The starting design is a 72-residue helical minibinder set against a DUF1801 domain-containing protein from Gordonia sp. X0973. It lays helix 4 across a patch of target strands and loops, with helices 1 and 3 touching the edges.

Target sequence: MAKTRPTGESVTDFIASIANARRRADTSTAVEMFRSVTGARPEMWGPSIIGFGRNPYTTADGAEHDWFTVGLSPRRQALTLYGISEAAHADLLDRLGPHTTGKGCLYVKNLADVDEEVLRRLVEISWRENDDAATTT

Starting binder: DMSLEEKKKELKEMLKEGFEEYGKKFTKEDEKLIDEAKNEKELYKVMEKILSKMSDPEYQVLMQEAMDIIEN

Predicted starting complex, target first:
């Protein structure tokens, strides 16, 4: 069975369970930022991803899969920010502060080291470009 | 805690299942890259290379599962 699905588990309880105080605080701050930018309710996906919105995808074999539009997960190495288009927004990424990237995602070790307004802008652009659910329109 | 070799075994099993689910081929070359990794840092780099062929959401799903294994 696919491991990463909406679980119905409490986001508040998950955040409270994060042992590292800095990672817990950064996760809480990022959730509030994502909620503010998206207007969407945060949901747990699998054991550790907090997702916003719905953006299903189709794989090459034609199968359809549920996914979120943007999301985040506190990992050991970094706070992972999903759904952020790194290739299309290089200028904003250059101004963000310390980060690394994966495919459609950012890895940030400490939110205090990045520019909050640049990050908020990246989330806003990513939400608008990738949200085909149109739940608010 | 898992040893490096146990992590490699679990990664290969997870990737074989994931690649099959997504209609992609997990090759002998991919397996060799995992086998040759000498530590967790190299495993992260190998996962980035192996998963480069995935679409963005496929990458995100499989990479977070790989991180669960590596961080175990």
């Amino acid at each position: 069975m696919a491991k990463t699905r909406p679980t119905g588990e409490s986001v508040t309880d998950f955040i409270a369970s994060i042992a590292n105080a800095r990672r817990r605080a950064d996760t809480s701050t990022a959730v509030e930022m994502f909620r503010s930018v998206t207007g969407a309710r945060p949901e747990m996906w699998g054991p550790s991803i907090i997702g916003f919105g719905r953006n299903p995808y189709t794989t090459a074999d034609g199968a359809e899969h549920d996914w979120f539009t943007v999301g985040l997960s506190p990992r050991r190495q970094a706070l992972t920010l999903y759904g952020i288009s790194e290739a299309a927004h290089a200028d904003l990424l250059d101004r963000l502060g310390p980060h690394t990237t994966g495919k459609g995602c950012l890895y940030v070790k400490n939110l205090a080291d990045v520019d909050e307004e640049v990050l908020r802008r990246l989330v806003e652009i990513s939400w608008r470009e990738n949200d085909d659910a149109a739940t608010t329109t | 805690d898992m040893s490096l070799e146990e992590k490699k075994k679990e990664l290969k099993e997870m990737l074989k299942e994931g690649f099959e689910e997504y209609g992609k081929k997990f090759t002998k070359e991919d397996e060799k890259l995992i086998d040759e990794a000498k530590n967790e840092k190299e495993l992260y780099k190998v996962m980035e290379k192996i998963l480069s062929k995935m679409s963005d959401p496929e990458y995100q799903v499989l990479m977070q599962e790989a991180m669960d294994i590596i961080e175990n």

Helix 4 meets the target's Lys103 near its beginning, Trp67 and Tyr82 along its middle, and Arg75 and Arg76 at its end. All structures here are computed, and outcomes reflect predicted interface quality rather than measured affinity. Mutated residues always belong to the binder, and the partners they touch belong to the target.

Trial 1 is p.Leu51Met + p.Asp56Glu + p.Asp68Ala. Leu51 grazes Lys103, Asp56 rests against it, and Asp68 forms a salt bridge with Arg75. The predicted outcome, relative to the starting design, is a large loss. No reliable pose emerges. Removing the acid beside Arg75 is a plausible cause, though the three mutations cannot be separated.

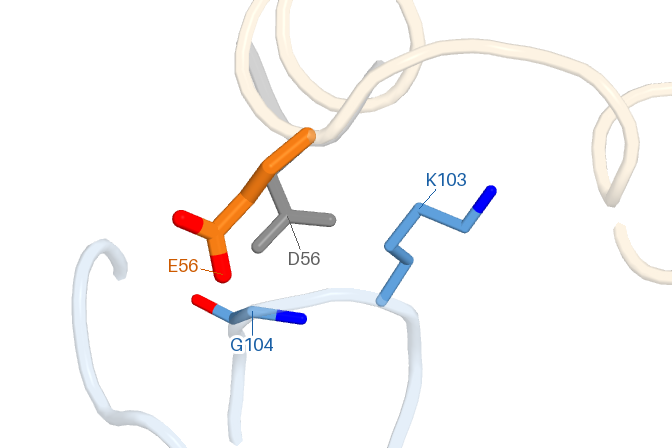
The site of p.Asp56Glu near target Lys103 and Gly104, with the old side chain gray, the new one orange and target residues blue. Here and below, any dashes link polar atoms that lie close in one sampled model; the text follows the consensus of the predictions, so the two can differ.

Trial 2 is p.Tyr22Gln + p.Tyr59Gln. Tyr22 hydrogen-bonds to Tyr57 and lies against Thr59, while Tyr59 covers Gly102 and Lys103 and hydrogen-bonds to Tyr107. Scoring suggests much poorer binding than for the current lead, which is still the starting design. The complex cannot be placed with confidence, perhaps because flexible glutamines lack the broad packing faces of the two rings.

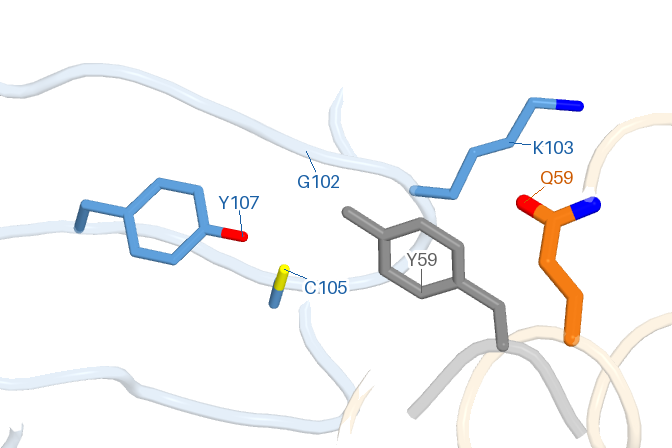
The site of p.Tyr59Gln, with target Gly102, Lys103, Cys105 and Tyr107.

Trial 3 is p.Asp68Glu + p.Glu71Asp. Both original acids pair with Arg75, and Glu71 also contacts Arg76. The variant's predicted affinity comes out about even with the current lead's. Glu68 trades the salt bridge for a hydrogen bond to Ser48, while Asp71 still engages both arginines. Keeping both negative charges probably makes the changes in length tolerable. The lead is unchanged.

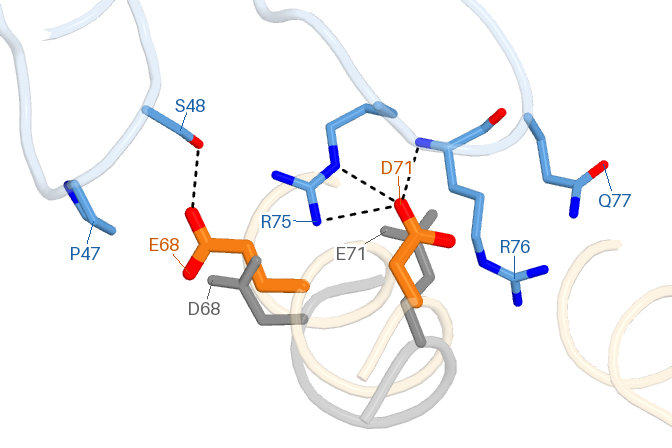
The pair p.Asp68Glu + p.Glu71Asp, with target Ser48, Arg75 and Arg76.

Trial 4 is p.Glu48Lys + p.Met63Gln, at two residues that only brush Tyr107. The modelled consequence is greatly weakened binding. There is no dependable pose, and such faint original contacts do not explain the result. An added positive charge near the target's Lys103 is one possibility.

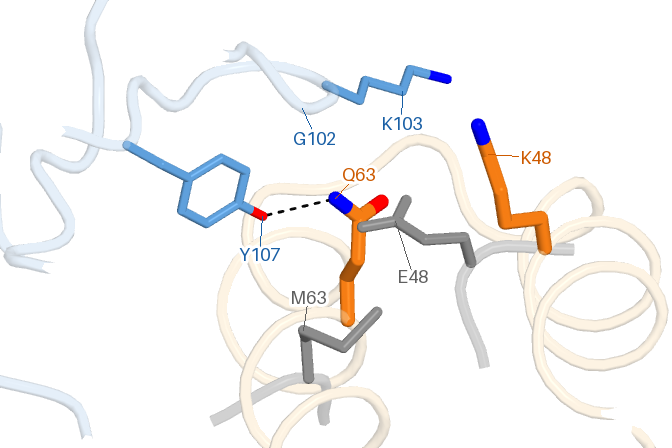
The pair p.Glu48Lys + p.Met63Gln, with target Gly102, Lys103 and Tyr107.

Trial 5 is p.Met54Leu + p.Asp56Ser + p.Met67Glu. Met54, in the loop before helix 4, hydrogen-bonds to Lys103 through its backbone. Asp56 rests on that lysine, and Met67 lies against Arg75 and Tyr107. The variant is predicted to engage the target more strongly than the current lead does, and takes its place.

Leu54 keeps the backbone bond, and Ser56 only skims Lys103 and Gly104. Glu67 gains a salt bridge to Arg75 and hydrogen bonds to Thr80 and Tyr82. A carboxylate suits this cluster of donors and is the likeliest source of the gain, although it is not tested alone.

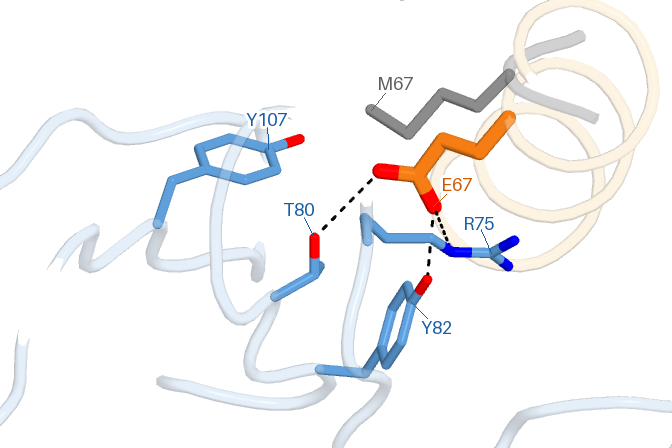
The site of p.Met67Glu, with target Arg75, Thr80, Tyr82 and Tyr107.

Trial 6 is p.Gln60Met + p.Glu67Leu. Gln60 lies against Trp67 and Tyr82 and hydrogen-bonds to Trp67 and the Gly83 backbone, while Glu67 holds Arg75, Thr80 and Tyr82. Between the variant and the current lead, the variant is predicted to bind more weakly. Met60 packs against Tyr82 and Cys105, and Leu67 against Arg75. Nonpolar contact apparently does not make up for the lost polar bonds.

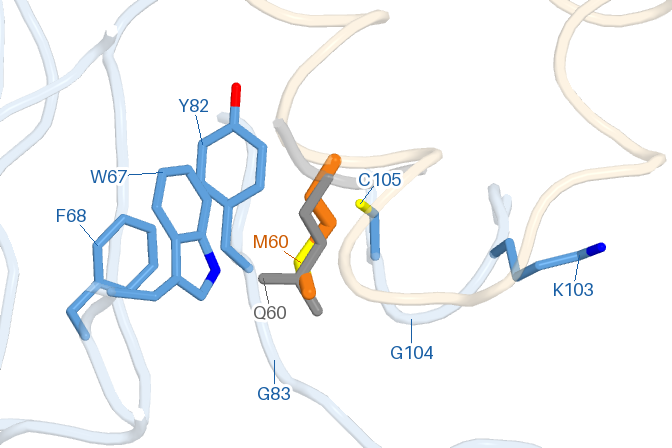
The site of p.Gln60Met, with target Trp67, Tyr82, Gly83 and Cys105.

Trial 7 is p.Ser55Asn + p.Glu67Gln + p.Glu71Gln. Ser55 is at the fringe of Lys103, Glu67 pairs with Arg75, and Glu71 lies against both arginines, hydrogen-bonding with Arg76. The computed outcome against the current lead is a large loss. No trustworthy pose is found. Glutamine keeps glutamate's shape without its charge, so the arginines may need charged partners as well as hydrogen bonds.

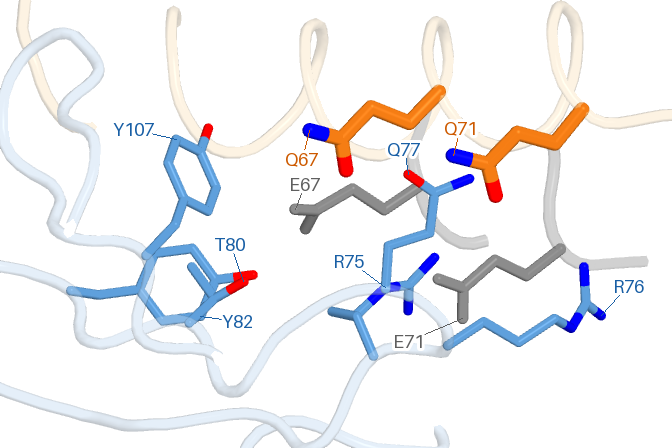
The mutations p.Glu67Gln + p.Glu71Gln, with target Arg75, Arg76, Thr80 and Tyr82.

Trial 8 is p.Glu40Gln + p.Glu65Phe. Glu40, on helix 3, forms a salt bridge with Arg76, and Glu65 grazes Ala2 and Lys3. Scoring suggests poorer binding than the current lead achieves. Gln40 has no stable partner, while Phe65 settles against Met1. The lost salt bridge may outweigh the new packing, or the ring may be an awkward fit.

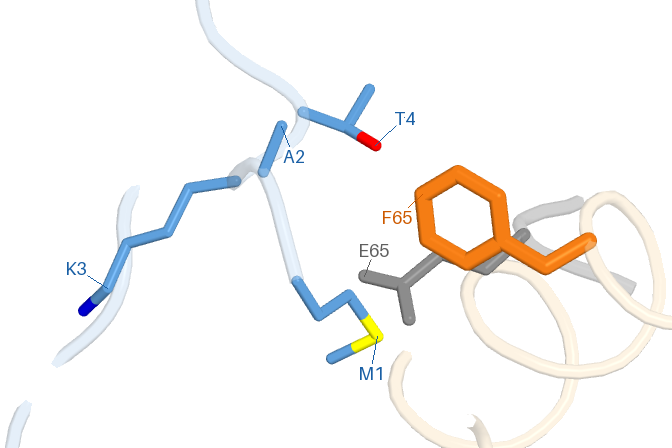
The site of p.Glu65Phe, with target Met1, Ala2, Lys3 and Thr4.

Trial 9 is p.Gln60Lys + p.Glu67Tyr. Gln60 bonds to Trp67 and the Gly83 backbone, and Glu67 to Arg75, Thr80 and Tyr82. The variant's predicted affinity falls far behind the current lead's. Its placement is uncertain. Lysine probably brings an unpaired charge in among aromatic rings, and tyrosine cannot replace the salt bridge.

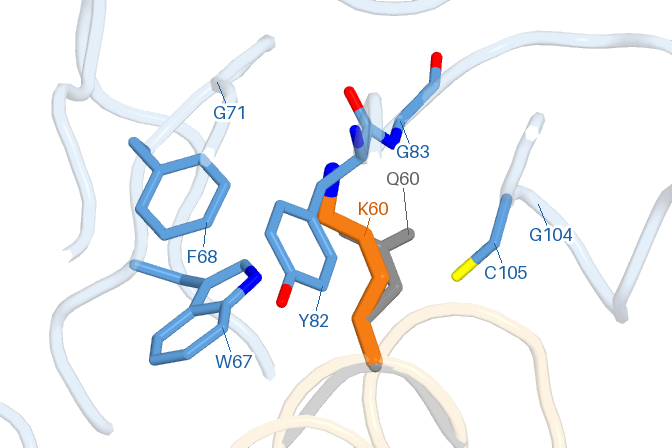
The site of p.Gln60Lys, with the variant laid onto the earlier design's pose beside target Trp67, Tyr82 and Gly83.

Trial 10 is p.Tyr22Phe + p.Leu54Lys + p.Val61Phe. Tyr22 rests on Tyr57 and Thr59, Leu54 bonds to Lys103 through its backbone, and Val61 sits against Tyr57 and Trp67. The predicted consequence is sharply weakened binding. No pose is convincing. Phe61 may crowd the target's rings, and Lys54 may repel Lys103, but no single mutation can be blamed.

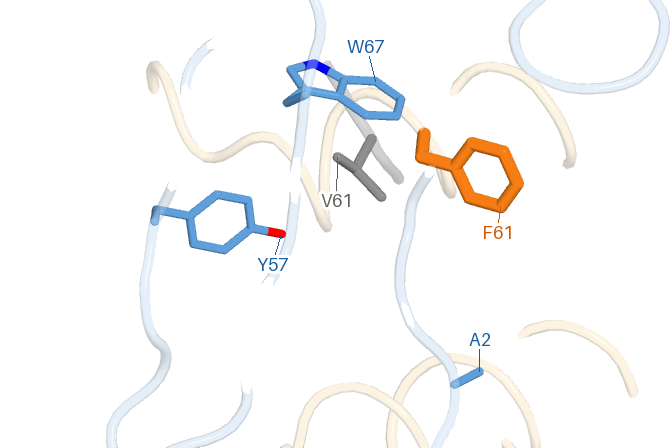
The site of p.Val61Phe, with target Ala2, Tyr57 and Trp67.

Trial 11 is p.Glu67Trp + p.Asp68Gln, at neighbouring acids that each form a salt bridge with Arg75. The variant is predicted to engage the target far less strongly than the current lead does. The model settles on no clear arrangement, probably because Arg75 loses both partners while a bulky indole enters a polar site.

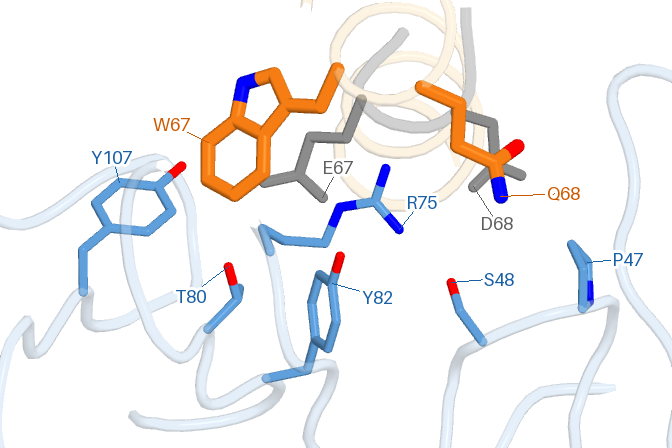
The pair p.Glu67Trp + p.Asp68Gln, with target Ser48, Arg75, Thr80 and Tyr82.

Trial 12 is p.Tyr22Trp + p.Glu71Gln. Tyr22 lies on Tyr57 and Thr59, and Glu71 lies along Arg75 and Arg76. Against the current lead, the variant is expected to bind much more weakly. Trp22 keeps the same partners and Gln71 keeps the bonds to Arg76, although the binder's Glu67 lets go of Thr80. These small shifts hardly explain the drop, and the missing charge at 71 may matter more.

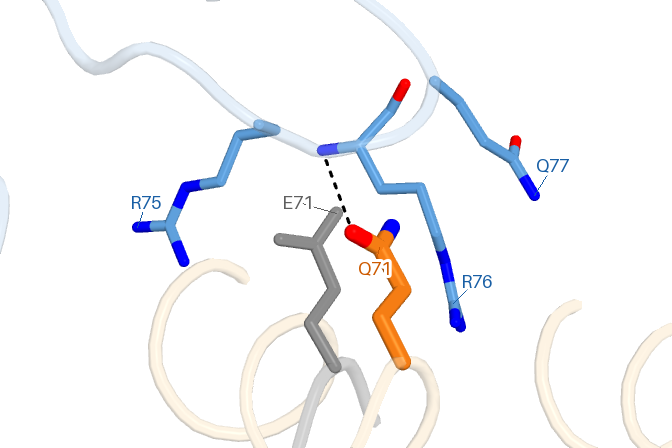
The site of p.Glu71Gln, with target Arg75, Arg76 and Gln77.

Trial 13 is p.Glu40Lys + p.Lys53Glu + p.Leu54Gln. Glu40 pairs with Arg76, Lys53 brushes Lys103, and the Leu54 backbone bonds to that same lysine. The predicted outcome relative to the current lead is a heavy loss. No reliable pose results. Turning an attraction to Arg76 into a repulsion is the simplest suspect.

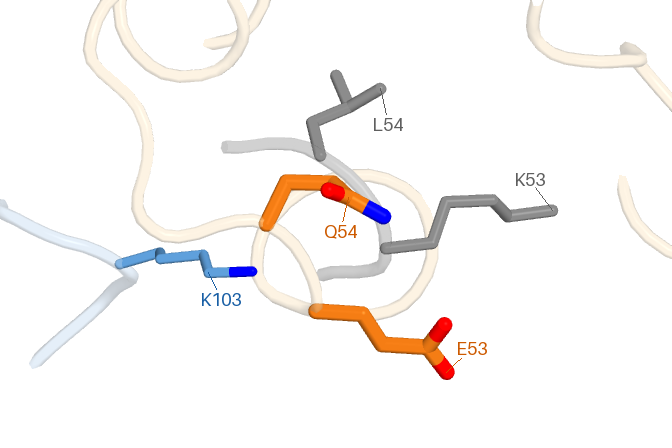
The mutations p.Lys53Glu + p.Leu54Gln near target Lys103, with the variant laid onto the earlier design's pose.

Trial 14 is p.Ser52Gln + p.Asp68His. Ser52 bonds to Lys103 through its backbone, and Asp68 pairs with Arg75. Scoring suggests far poorer binding than for the current lead. The pose is unresolved. Histidine removes a negative charge that glutamate preserved in trial 3, and the larger side chain at 52 could also disturb the approach to Lys103.

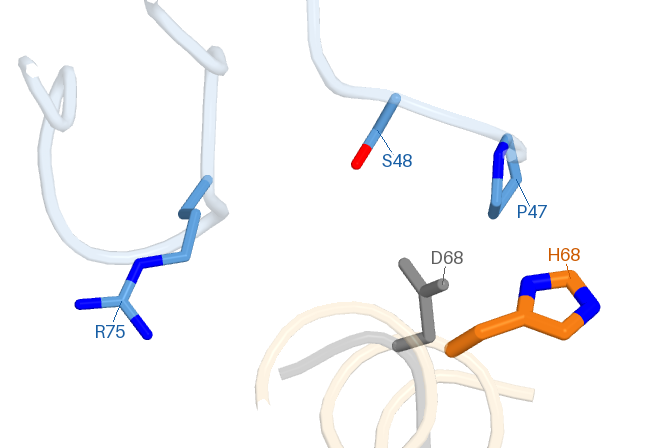
The site of p.Asp68His, with target Pro47, Ser48 and Arg75.

Trial 15 is p.Leu54Met + p.Glu71Met. Leu54 makes its backbone bond to Lys103, and Glu71 contacts both arginines. The variant's modelled affinity comes out far behind the current lead's. Met54 keeps the backbone bond. Met71 packs against Arg76 and Gln77 but gives up Arg75 and the side-chain bond to the Arg76 backbone. Since Met54 merely restores the starting residue, losing the acid at 71 seems the likelier cause.

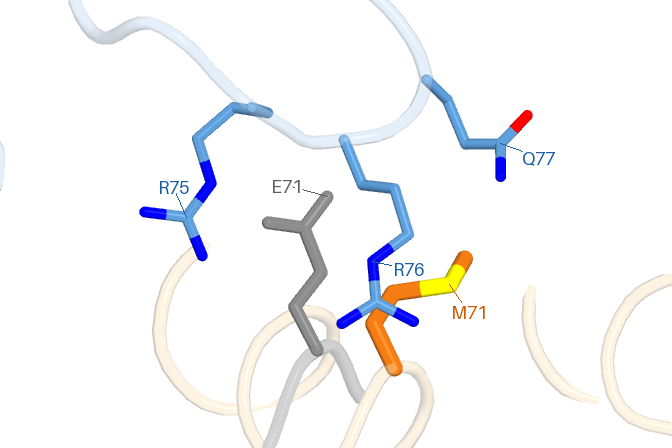
The site of p.Glu71Met, with target Arg75, Arg76 and Gln77.

Trial 16 is p.Glu65Leu + p.Ile70Val. Glu65 lightly touches Ala2 and Lys3, and Ile70 lightly touches Arg76. The predicted consequence is strengthened binding, and the variant becomes the current lead.

Leu65 packs against Met1, while Val70 remains peripheral. On helix 1, the binder's Glu17 gains a bond to the Met1 backbone and its Glu21 a salt bridge to Lys3. A nonpolar partner for Met1 may help settle the target's N-terminus. Phe65 made that contact too, but was accompanied by the loss of Glu40.

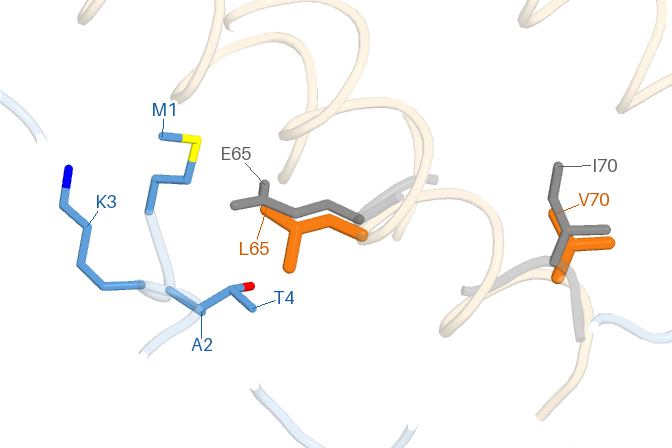
The pair p.Glu65Leu + p.Ile70Val, with target Met1, Ala2, Lys3 and Thr4.

Trial 17 is p.Tyr22Phe + p.Gln64Ala. Tyr22 touches Met1, Tyr57 and Thr59, with a hydrogen bond to Tyr57. Gln64 hydrogen-bonds to Thr4 and lies against Ile49, Trp67 and Tyr82. The variant is predicted to engage the target more strongly than the current lead does, and is carried forward.

Phe22 stays on Tyr57 and Thr59. Ala64 packs against Trp67 and Tyr82, and its backbone bonds to Arg75. The binder's Gln60 loses Trp67, but its Glu67 regains Thr80 and its Asp68 reaches Pro47. Small, helix-favoring alanine may let helix 4 sit closer, though neither mutation is isolated. Phe22 is evidently tolerated here, which shifts suspicion in trial 10 toward the other two mutations.

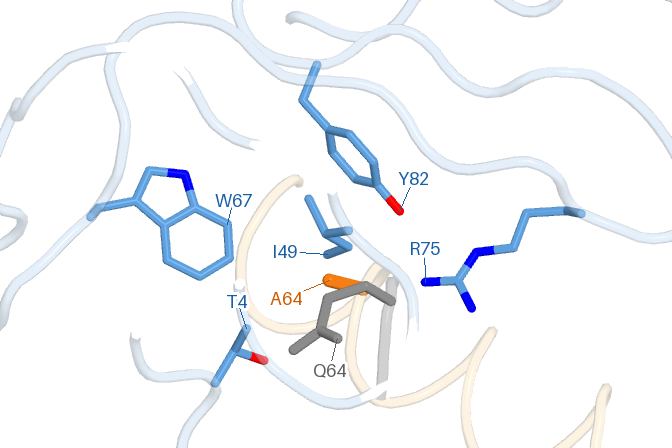
The site of p.Gln64Ala, with target Thr4, Ile49, Trp67, Arg75 and Tyr82.

Trial 18 is p.Glu40Tyr + p.Glu71Gln. Glu40 forms a salt bridge with Arg76, and Glu71 contacts both arginines. Compared with the current lead, the variant is predicted to bind far more weakly. Tyr40 only grazes Arg76. Gln71 stays against both arginines, but backbone bonds from binder positions 70 and 71 to Arg76 disappear. Removing two acids around one arginine probably loosens this end of the interface.

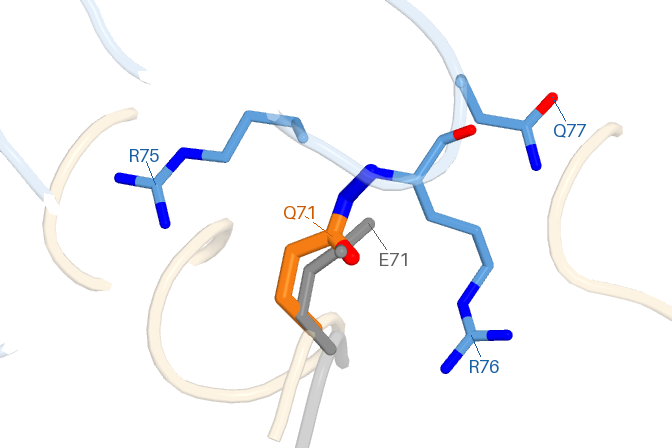
The site of p.Glu71Gln, with target Arg75, Arg76 and Gln77.

Trial 19 is p.Glu17Leu + p.Tyr59Phe. Glu17 rests on Met1 and bonds to its backbone. Tyr59 covers Gly102, Lys103 and Cys105 and hydrogen-bonds to Tyr107. The computed outcome against the current lead is a large loss. Leu17 scarcely reaches Met1, and the binder's Glu21 loses its salt bridge to Lys3. Phe59 keeps the packing but has no hydroxyl for Tyr107, which bonds to the binder's Glu48 instead. Either mutation could be responsible.

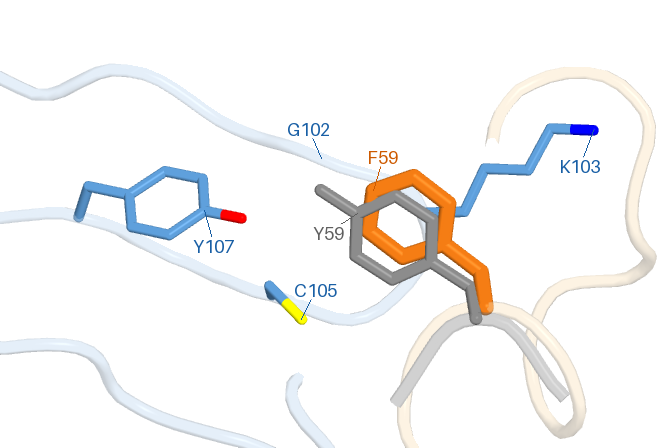
The site of p.Tyr59Phe, with target Gly102, Lys103, Cys105 and Tyr107.

The best design overall comes from trial 17 and combines p.Tyr22Phe + p.Met54Leu + p.Asp56Ser + p.Gln64Ala + p.Glu65Leu + p.Met67Glu + p.Ile70Val. It is predicted to bind far better than the starting design, with a confidently modelled interface.

Final binder: DMSLEEKKKELKEMLKEGFEEFGKKFTKEDEKLIDEAKNEKELYKVMEKILSKLSSPEYQVLMALAEDIVEN

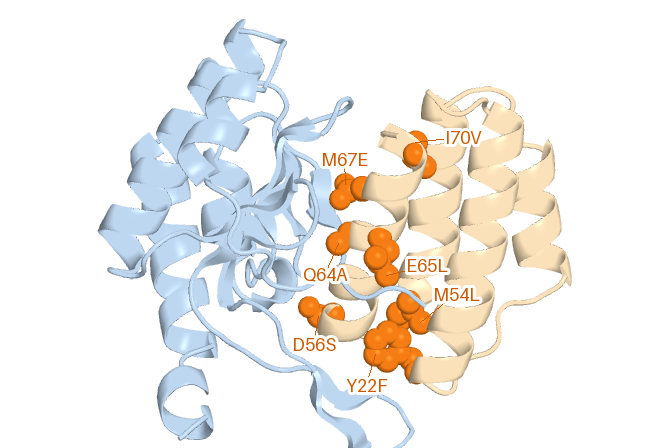
The whole final complex, with the target pale blue, the binder pale orange and side chains that differ from the start as orange spheres.

Above all, the predictions favor acids around the target's Arg75 and Arg76. Binder Glu67 links Arg75, Thr80 and Tyr82, supported by acids at 40, 68 and 71. Every variant that removes one of these charges fares worse, though always alongside other mutations, while exchanging aspartate and glutamate at 68 and 71 together is neutral.

Along the rest of helix 4, they favor tyrosine at 59 for the target's Lys103 and Tyr107, glutamine at 60 for its Gly83 backbone, and compact Val61 and Ala64 against its aromatic rings. At the edges, binder Phe22 covers target Tyr57 and Thr59, and binder Leu65, Glu17 and Glu21 hold the target's N-terminus. Binder positions 52 and 54 grip target Lys103 through their backbones, so their side-chain needs are less clear. The predictions argue against new lysines facing this already basic surface, neutral replacements for the key acids, and bulky rings at binder positions 61 and 67.